# Fitting a nanobody to the loops and strands of MazF

The target site on MazF, a toxin-family protein from Methylococcales, poses a mixed chemical problem. Hydrophobic side chains lie beside positive charges and stretches of exposed backbone. A binder has to cover the greasy patches while replacing the hydrogen bonds that nearby polar groups would otherwise make with water.

Target sequence: MVELSVADIVFVSFPFSDLSHAKLRPALVLAYAQRNDWILCQITSNSYNDDKAIRIDEADYKNGGLNVVSFVRPGKLFTANIALINKNVATLTNASHEKVISAILQMLKNGQ

Starting nanobody: EVQLVESGGGLVQPGGSLRLSCAASGRTSSLVLTAWYRQAPGKGRELVAGINVNGVTNYADSVKGRFTISRDNAKNTLYLQMNSLRPEDTAVYYCVAAEPDLSSYTGDGYDLKKYWGQGTLVTVSS

Structure prediction before any mutation:
């Protein structure tokens, strides 16, 4: 069973249909919800011109890494059950985690 | 690298049972997924059953209720229990394991790097 902590970066996958088309998507673990559901934030290698995206690179990890410059997108929150979370691959520094949390809170507080 | 060795194939009559095993060795800690595929003569490979690191399983419709995938993490061994076998289950069965290919990016995700065993033949015939 994968063990999760806040500020971990994990891979999330959909249930099987065909391994030849399967992708693993990185996401930041934000919070435990309930019944093994976790609140996550999307990570991509492309900012998609999102002016709120937070760039992360090698200096932002206390452990592990994604091997490419990546972007946490504070507006792309989602919930996933632990059953769909495959691997812990990194952990953000406390400073980088706090930056992401502050951006999310600001969006939620202000509505934008 | 990861090496996979299947065993347990053979000849069985319709309605019979077999249990396949797949022993994994090498650098297995990065694996996120293991599965059984099969390839019947003259056809492509198809997914039979898969299981992820958290124990979530998936089955092809043609085998649901008859086949059971399981894993023993302490032994690094994947199993496929096959019951109520039919002639159309005749195929070479392959064990497959997958890990993230961290050097890949194709849009919004990473590809899987897959490792395959050599296969074990199952023949269901009178």
């Amino acid at each position: 069973m994968v063990e999760l902590s806040v500020a971990d970066i994990v891979f999330v996958s959909f249930p099987f249909s065909d391994l030849s088309h399967a992708k693993l998507r990185p996401a930041l673990v934000l919070a435990y919800a309930q019944r093994n559901d976790w609140i996550l934030c999307q990570i991509t290698s492309n900012s998609y011109n999102d002016d709120k995206a937070i760039r992360i690179d090698e200096a932002d990890y206390k452990n592990g890494g994604l091997n490419v410059v990546s972007f946490v997108r504070p507006g792309k929150l989602f919930t996933a059950n632990i059953a769909l979370i495959n691997k812990n691959v990194a952990t953000l520094t406390n400073a980088s985690h706090e930056k992401v949390i502050s951006a999310i809170l600001q969006m939620l507080k202000n509505g934008q | 690298e990861v090496q996979l060795v299947e065993s347990g194939g053979g000849l069985v009559q319709p309605g019979g049972s077999l249990r396949l095993s797949c022993a994994a060795s090498g650098r297995t800690s990065s694996l996120v997924l293991t599965a059984w595929y099969r390839q019947a003569p003259g056809k492509g490979r198809e997914l039979v059953a898969g299981i992820n690191v958290n124990g979530v399983t998936n089955y092809a419709d043609s085998v649901k209720g008859r086949f059971t995938i399981s894993r023993d993490n302490a032994k690094n061994t994947l199993y496929l229990q096959m019951n109520s076998l039919r002639p159309e289950d005749t195929a070479v069965y392959y064990c497959v394991a997958a890990e993230p290919d961290l050097s890949s990016y194709t849009g919004d995700g990473y590809d899987l790097k897959k490792y395959w065993g050599q296969g074990t033949l199952v023949t269901v015939s009178s």

All structures here were modelled, and every verdict on binding came from a computed assessment of the interface, not a measurement. Residues are numbered sequentially along each chain, without an antibody scheme. Each variant was made from, and compared with, the best design so far, called the reference.

## p.Leu33Ala + p.Leu112Pro

This pair was predicted to be deleterious. In the nanobody's first binding loop, CDR1, Leu33 had rested against target Phe16 and Leu19, while Leu112 in CDR3 met target Leu24. Alanine shortens a hydrophobic contact and proline restricts the backbone, so either could have hurt. The variant could not be placed reliably on MazF.

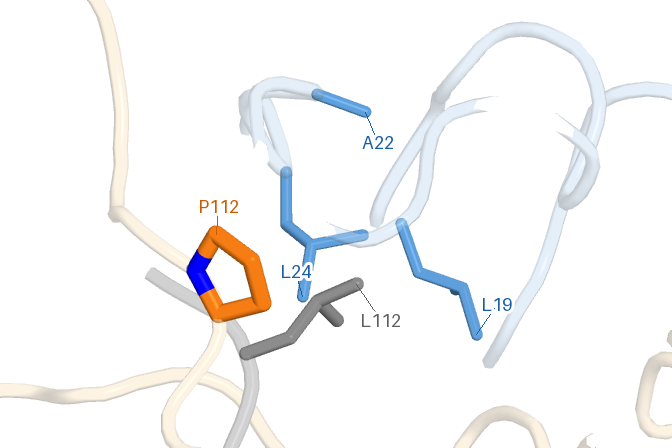
Binder p.Leu112Pro near target Leu19, Ala22 and Leu24, with the old side chain gray, the new one orange and target residues blue. These views use one predicted model apiece and draw its polar contacts as dashes; the text goes by what most predictions agree on, which may be fewer bonds.

## p.Asn54Asp + p.Tyr110Asn

These mutations were predicted to diminish binding and left no trustworthy complex. Asn54 in CDR2 had hydrogen-bonded to the backbone of target Val2, Ile82 and Ile85, and aspartate lacks its donor group. Tyr110 in CDR3 had covered target Phe11 and Pro26 with a ring that asparagine probably could not replace.

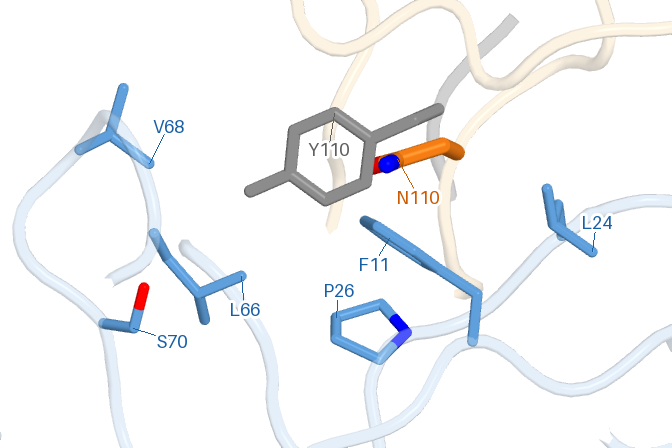
Binder p.Tyr110Asn beside target Phe11, Leu24 and Pro26.

## p.Thr34Ser + p.Asn58Lys

The predicted effect was neutral, so the reference stayed. Binder position 34 in CDR1 made no lasting target contact as either residue. In CDR2, Lys58 still lay against target Phe16 but lost asparagine's hydrogen bond to its backbone. Framework Tyr37 also lost its bond to target Leu19, and both losses appeared tolerable.

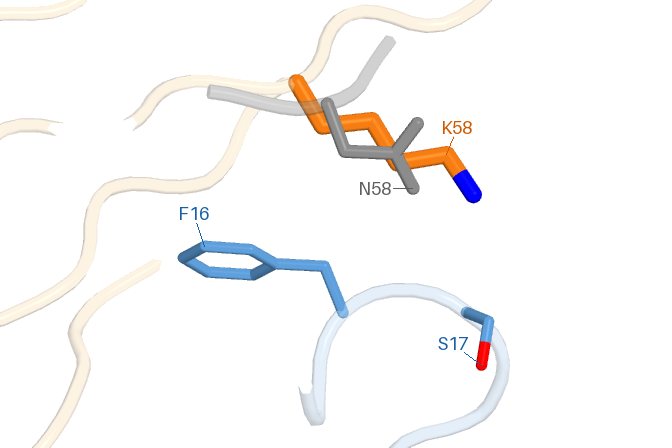
Binder p.Asn58Lys beside target Phe16 and Ser17.

## p.Val32Leu + p.Pro100Arg

Predicted binding diminished with this combination. Val32 in CDR1 had touched target Asn86 and Lys87, and Pro100 in CDR3 had nestled against target Phe11, Leu24 and Lys87. A long, positive arginine plausibly fits poorly among hydrophobic groups and a lysine, but no dependable model emerged to test that idea.

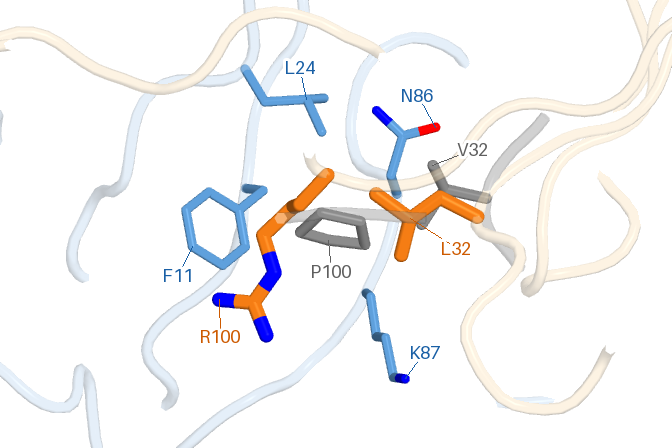
Binder p.Val32Leu + p.Pro100Arg with target Phe11, Leu24, Asn86 and Lys87.

## p.Leu102Trp + p.Gly109Glu

These CDR3 mutations were predicted to be beneficial, and the variant became the reference. Binder Trp102 kept leucine's contact with target Phe11 and extended its broad ring to Leu66 and Asn67. Where glycine had only grazed the surface, binder Glu109 lay along target Lys23 and Arg25 and formed a salt bridge with the arginine. Wider coverage, charge pairing or both could explain the gain.

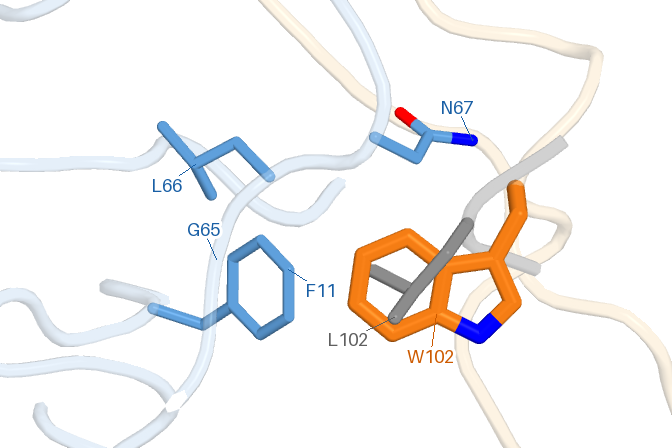
Binder p.Leu102Trp with target Phe11, Leu66 and Asn67.

## p.Tyr105Phe

Removing this CDR3 hydroxyl was predicted to boost binding, and the mutation was carried forward. Both rings sat against target Pro26, Thr44, Ser45 and Val68. Phenylalanine gave up tyrosine's side-chain hydrogen bonds to the target backbone at Ile43 and Ser45, while its own backbone bonded to Ser45. The hydroxyl's bonds may not have repaid the cost of taking it out of water.

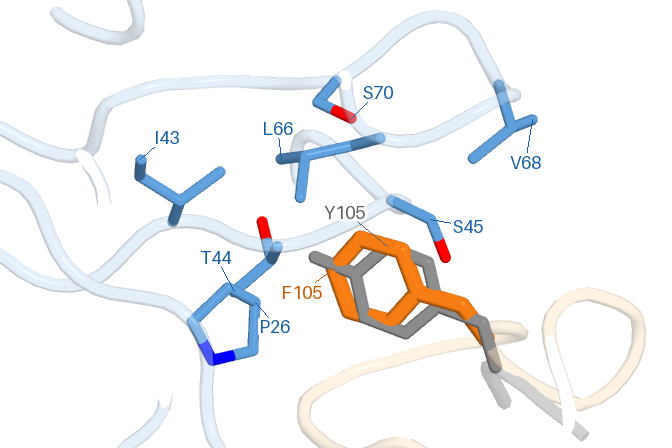
Binder p.Tyr105Phe among target Pro26, Ile43, Thr44, Ser45 and Val68.

## p.Gly50Val + p.Val53Met

Together, these CDR2 mutations were predicted to be beneficial, and both entered the reference. Binder Val50 pressed against target Phe16 and Leu19, where glycine had merely brushed Phe16. Binder Met53, however, scarcely reached target Val2 and Asn86, which valine had contacted. The contacts point to hydrophobic filling at position 50, although neither mutation was tested alone.

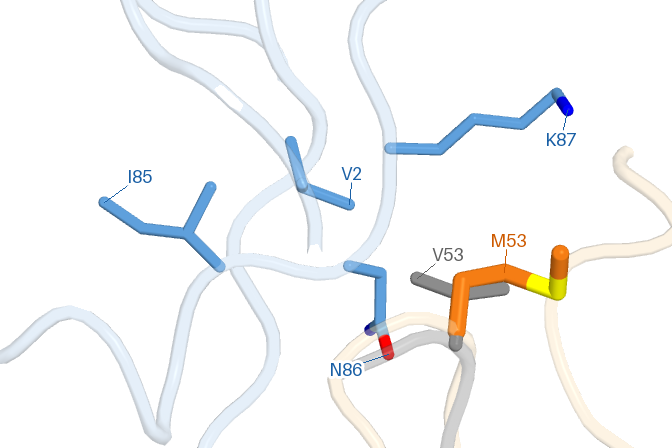
Binder p.Val53Met near target Val2 and Asn86.

## p.Phe105Val

Valine here was predicted to be deleterious. The smaller binder side chain retained target Ser45 and Val68 but lost Pro26, Thr44 and the backbone hydrogen bond to Ser45. New hydrogen bonds elsewhere apparently did not compensate for the missing ring.

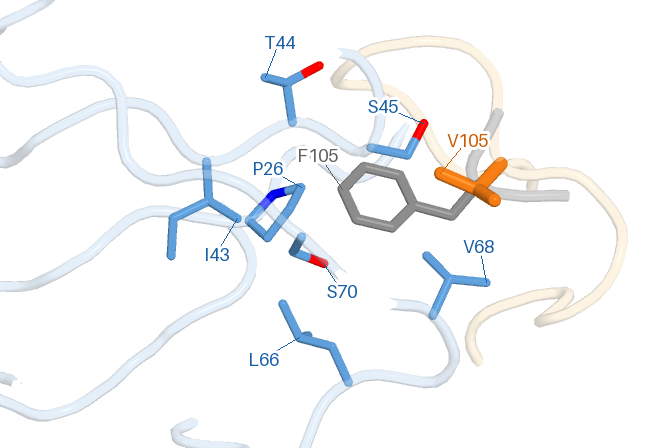
Binder p.Phe105Val among target Pro26, Thr44, Ser45 and Val68.

## p.Phe105Ile

Isoleucine was predicted to diminish binding sharply. It only skimmed target Ser45 and Val68, and elsewhere binder Val50 lost contact with target Phe16. Hydrophobicity alone seemed insufficient: a side chain branched near the backbone may be a poor substitute for a flat ring.

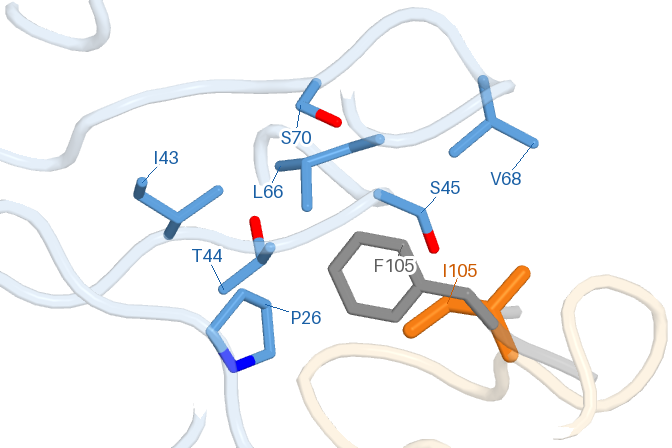
Binder p.Phe105Ile among target Pro26, Thr44, Ser45 and Val68.

## p.Phe105Tyr

Restoring tyrosine was predicted to be deleterious. The ring kept its packing partners and added hydrogen bonds to the backbone of target Ile43, Thr44 and Ser45, while binder Asn52 and Asn54 lost some of theirs. As in the earlier comparison, more local hydrogen bonding did not make a better design.

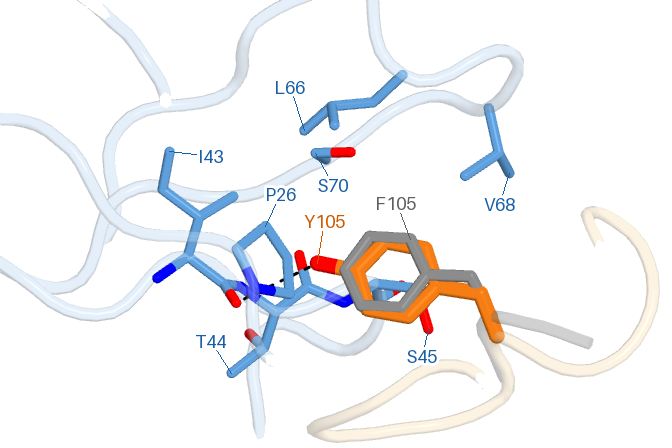
Binder p.Phe105Tyr beside target Ile43, Thr44 and Ser45.

## p.Leu33Asn + p.Asp111Lys

This variant was predicted to be strongly deleterious, with no credible bound arrangement. Asparagine put a polar group where binder Leu33 had met target Phe16. In CDR3, Asp111 had formed a salt bridge with target Lys23, so lysine may have turned attraction into repulsion.

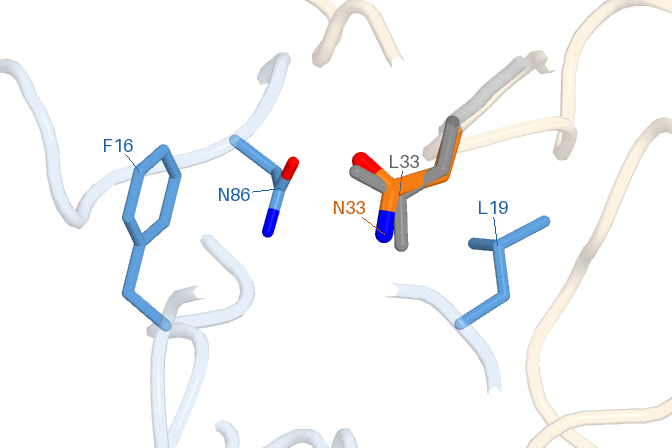
Binder p.Leu33Asn near target Phe16, Leu19 and Asn86.

## p.Asn54Tyr + p.Trp102Tyr

Predicted binding diminished greatly with these two tyrosines. Binder Tyr54 spread over the target's N-terminal segment and Ile85 to Lys87, and bonded to the backbone of Asn88, but lost asparagine's bonds to Val2, Ile82 and Ile85. Binder Tyr102 kept target Asn67 while losing Phe11 and Leu66. Either loss may have outweighed the broader contact at position 54.

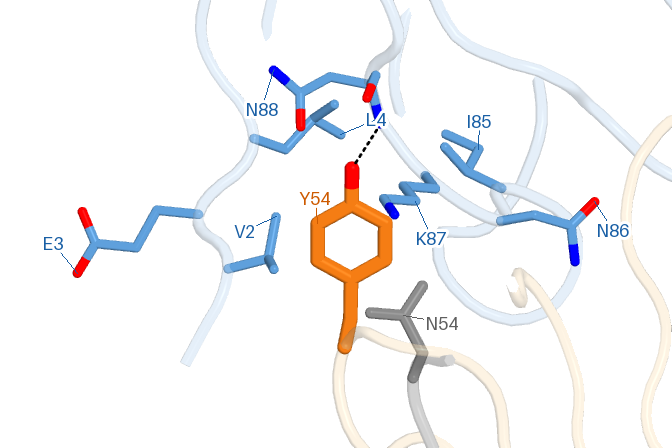
Binder p.Asn54Tyr with target Val2, Glu3, Leu4 and Ile85 to Asn88.

## p.Glu109Val + p.Asp111Ile

Replacing both acids was predicted to be deleterious. Binder Val109 still leaned on target Lys23 and Arg25, whereas Ile111 made only glancing contact with target Ala22. Both positions lost their salt bridges, and a new one between binder Asp108 and target Arg25 apparently fell short of replacing them.

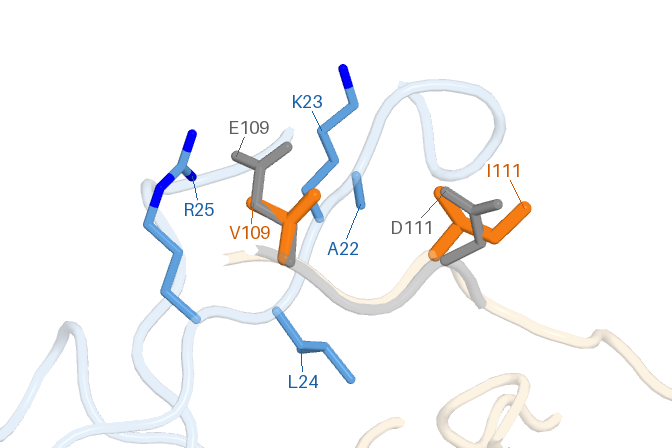
Binder p.Glu109Val + p.Asp111Ile along target Ala22 to Arg25.

## p.Gly50 and Leu102 restored: p.Val50Gly + p.Trp102Leu

This double reversion was predicted to diminish binding. Binder Gly50 lost valine's hold on target Phe16 and Leu19, and Leu102 retained just a trace of contact with target Asn67. The result supported hydrophobic bulk at one or both positions without separating their contributions.

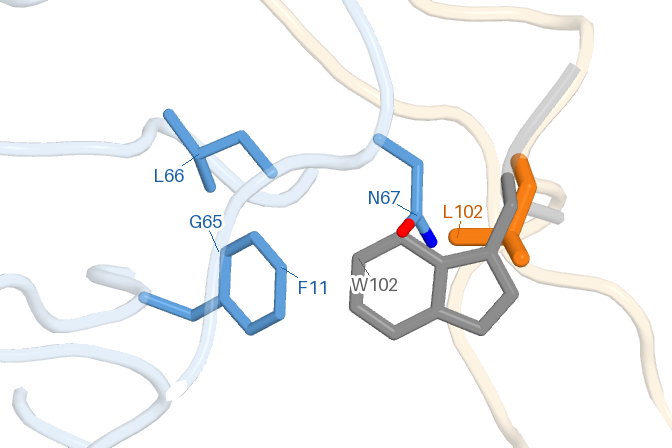
Binder p.Trp102Leu with target Phe11, Leu66 and Asn67.

## p.Asn58Trp + p.Asp111Gly

The prediction for this pair was deleterious. Binder Trp58 traded a hydrogen bond to the backbone of target Phe16 for packing against Phe16 and Ser17. Binder Gly111 could not keep the salt bridge to target Lys23. Every variant lacking Asp111 fared worse, though each also carried another mutation.

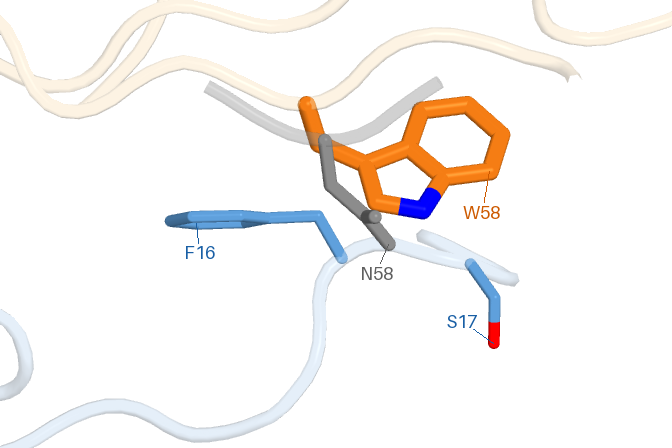
Binder p.Asn58Trp beside target Phe16 and Ser17.

## p.Pro100Gly + p.Tyr110Arg

These mutations were predicted to diminish binding severely, leaving the nanobody's placement uncertain. Binder Pro100 had contacted target Phe11 and Leu24, while Tyr110 had covered target Phe11, Pro26 and Leu66 and bonded to the backbone of Leu24 and Leu66. Glycine probably loosened CDR3, and arginine would bring charge to a largely hydrophobic patch.

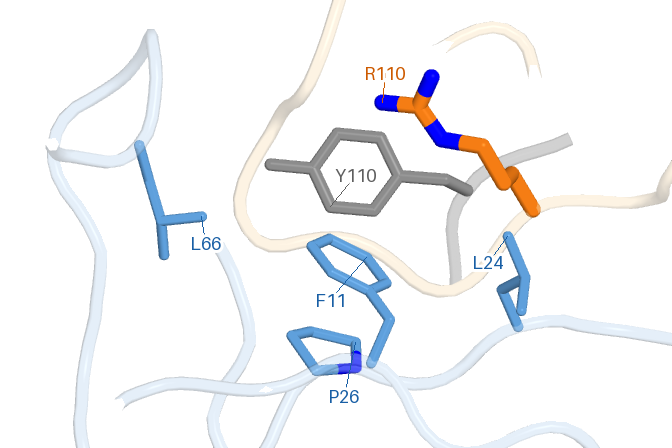
Binder p.Tyr110Arg among target Phe11, Leu24, Pro26 and Leu66.

## The final design

The best design carried p.Gly50Val + p.Val53Met + p.Leu102Trp + p.Tyr105Phe + p.Gly109Glu. Its predicted binding was far better than that of the starting nanobody, with moderate confidence in the modelled interface.

Final sequence: EVQLVESGGGLVQPGGSLRLSCAASGRTSSLVLTAWYRQAPGKGRELVAVINMNGVTNYADSVKGRFTISRDNAKNTLYLQMNSLRPEDTAVYYCVAAEPDWSSFTGDEYDLKKYWGQGTLVTVSS

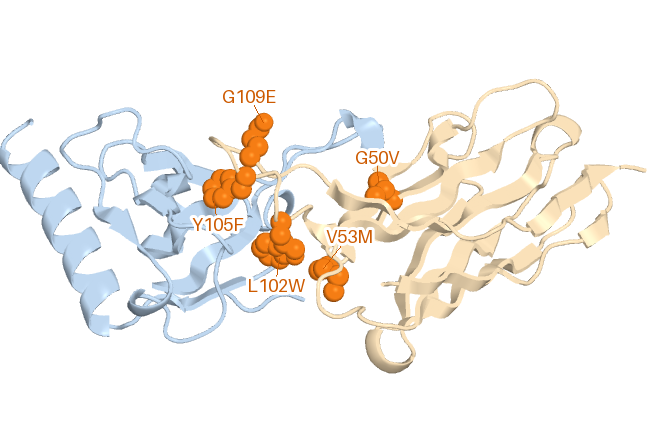
The final complex, with the target pale blue, the binder pale orange and side chains that differ from the start as orange spheres.

## What this target wants from a binder

The predictions favored a CDR3 that laid rings over the target surface around Phe11, Pro26, Leu66 and Val68, using binder Pro100, Trp102, Phe105 and Tyr110. Only position 105 was varied alone, and there phenylalanine beat tyrosine, valine and especially isoleucine.

Evidence from paired mutations favored acids at binder positions 109 and 111, opposite target Arg25 and Lys23. It also favored hydrophobic side chains at binder positions 33 and 50, near target Phe16 and Leu19, and a compact hydrogen-bond donor, Asn54, against the target backbone.

The changes to avoid, by these predictions, were shrinking the rings, putting polar or charged groups on the hydrophobic patches, and removing or reversing the acidic charges. Extra bulk or hydrogen bonds at one position were no guarantee of a better predicted interface.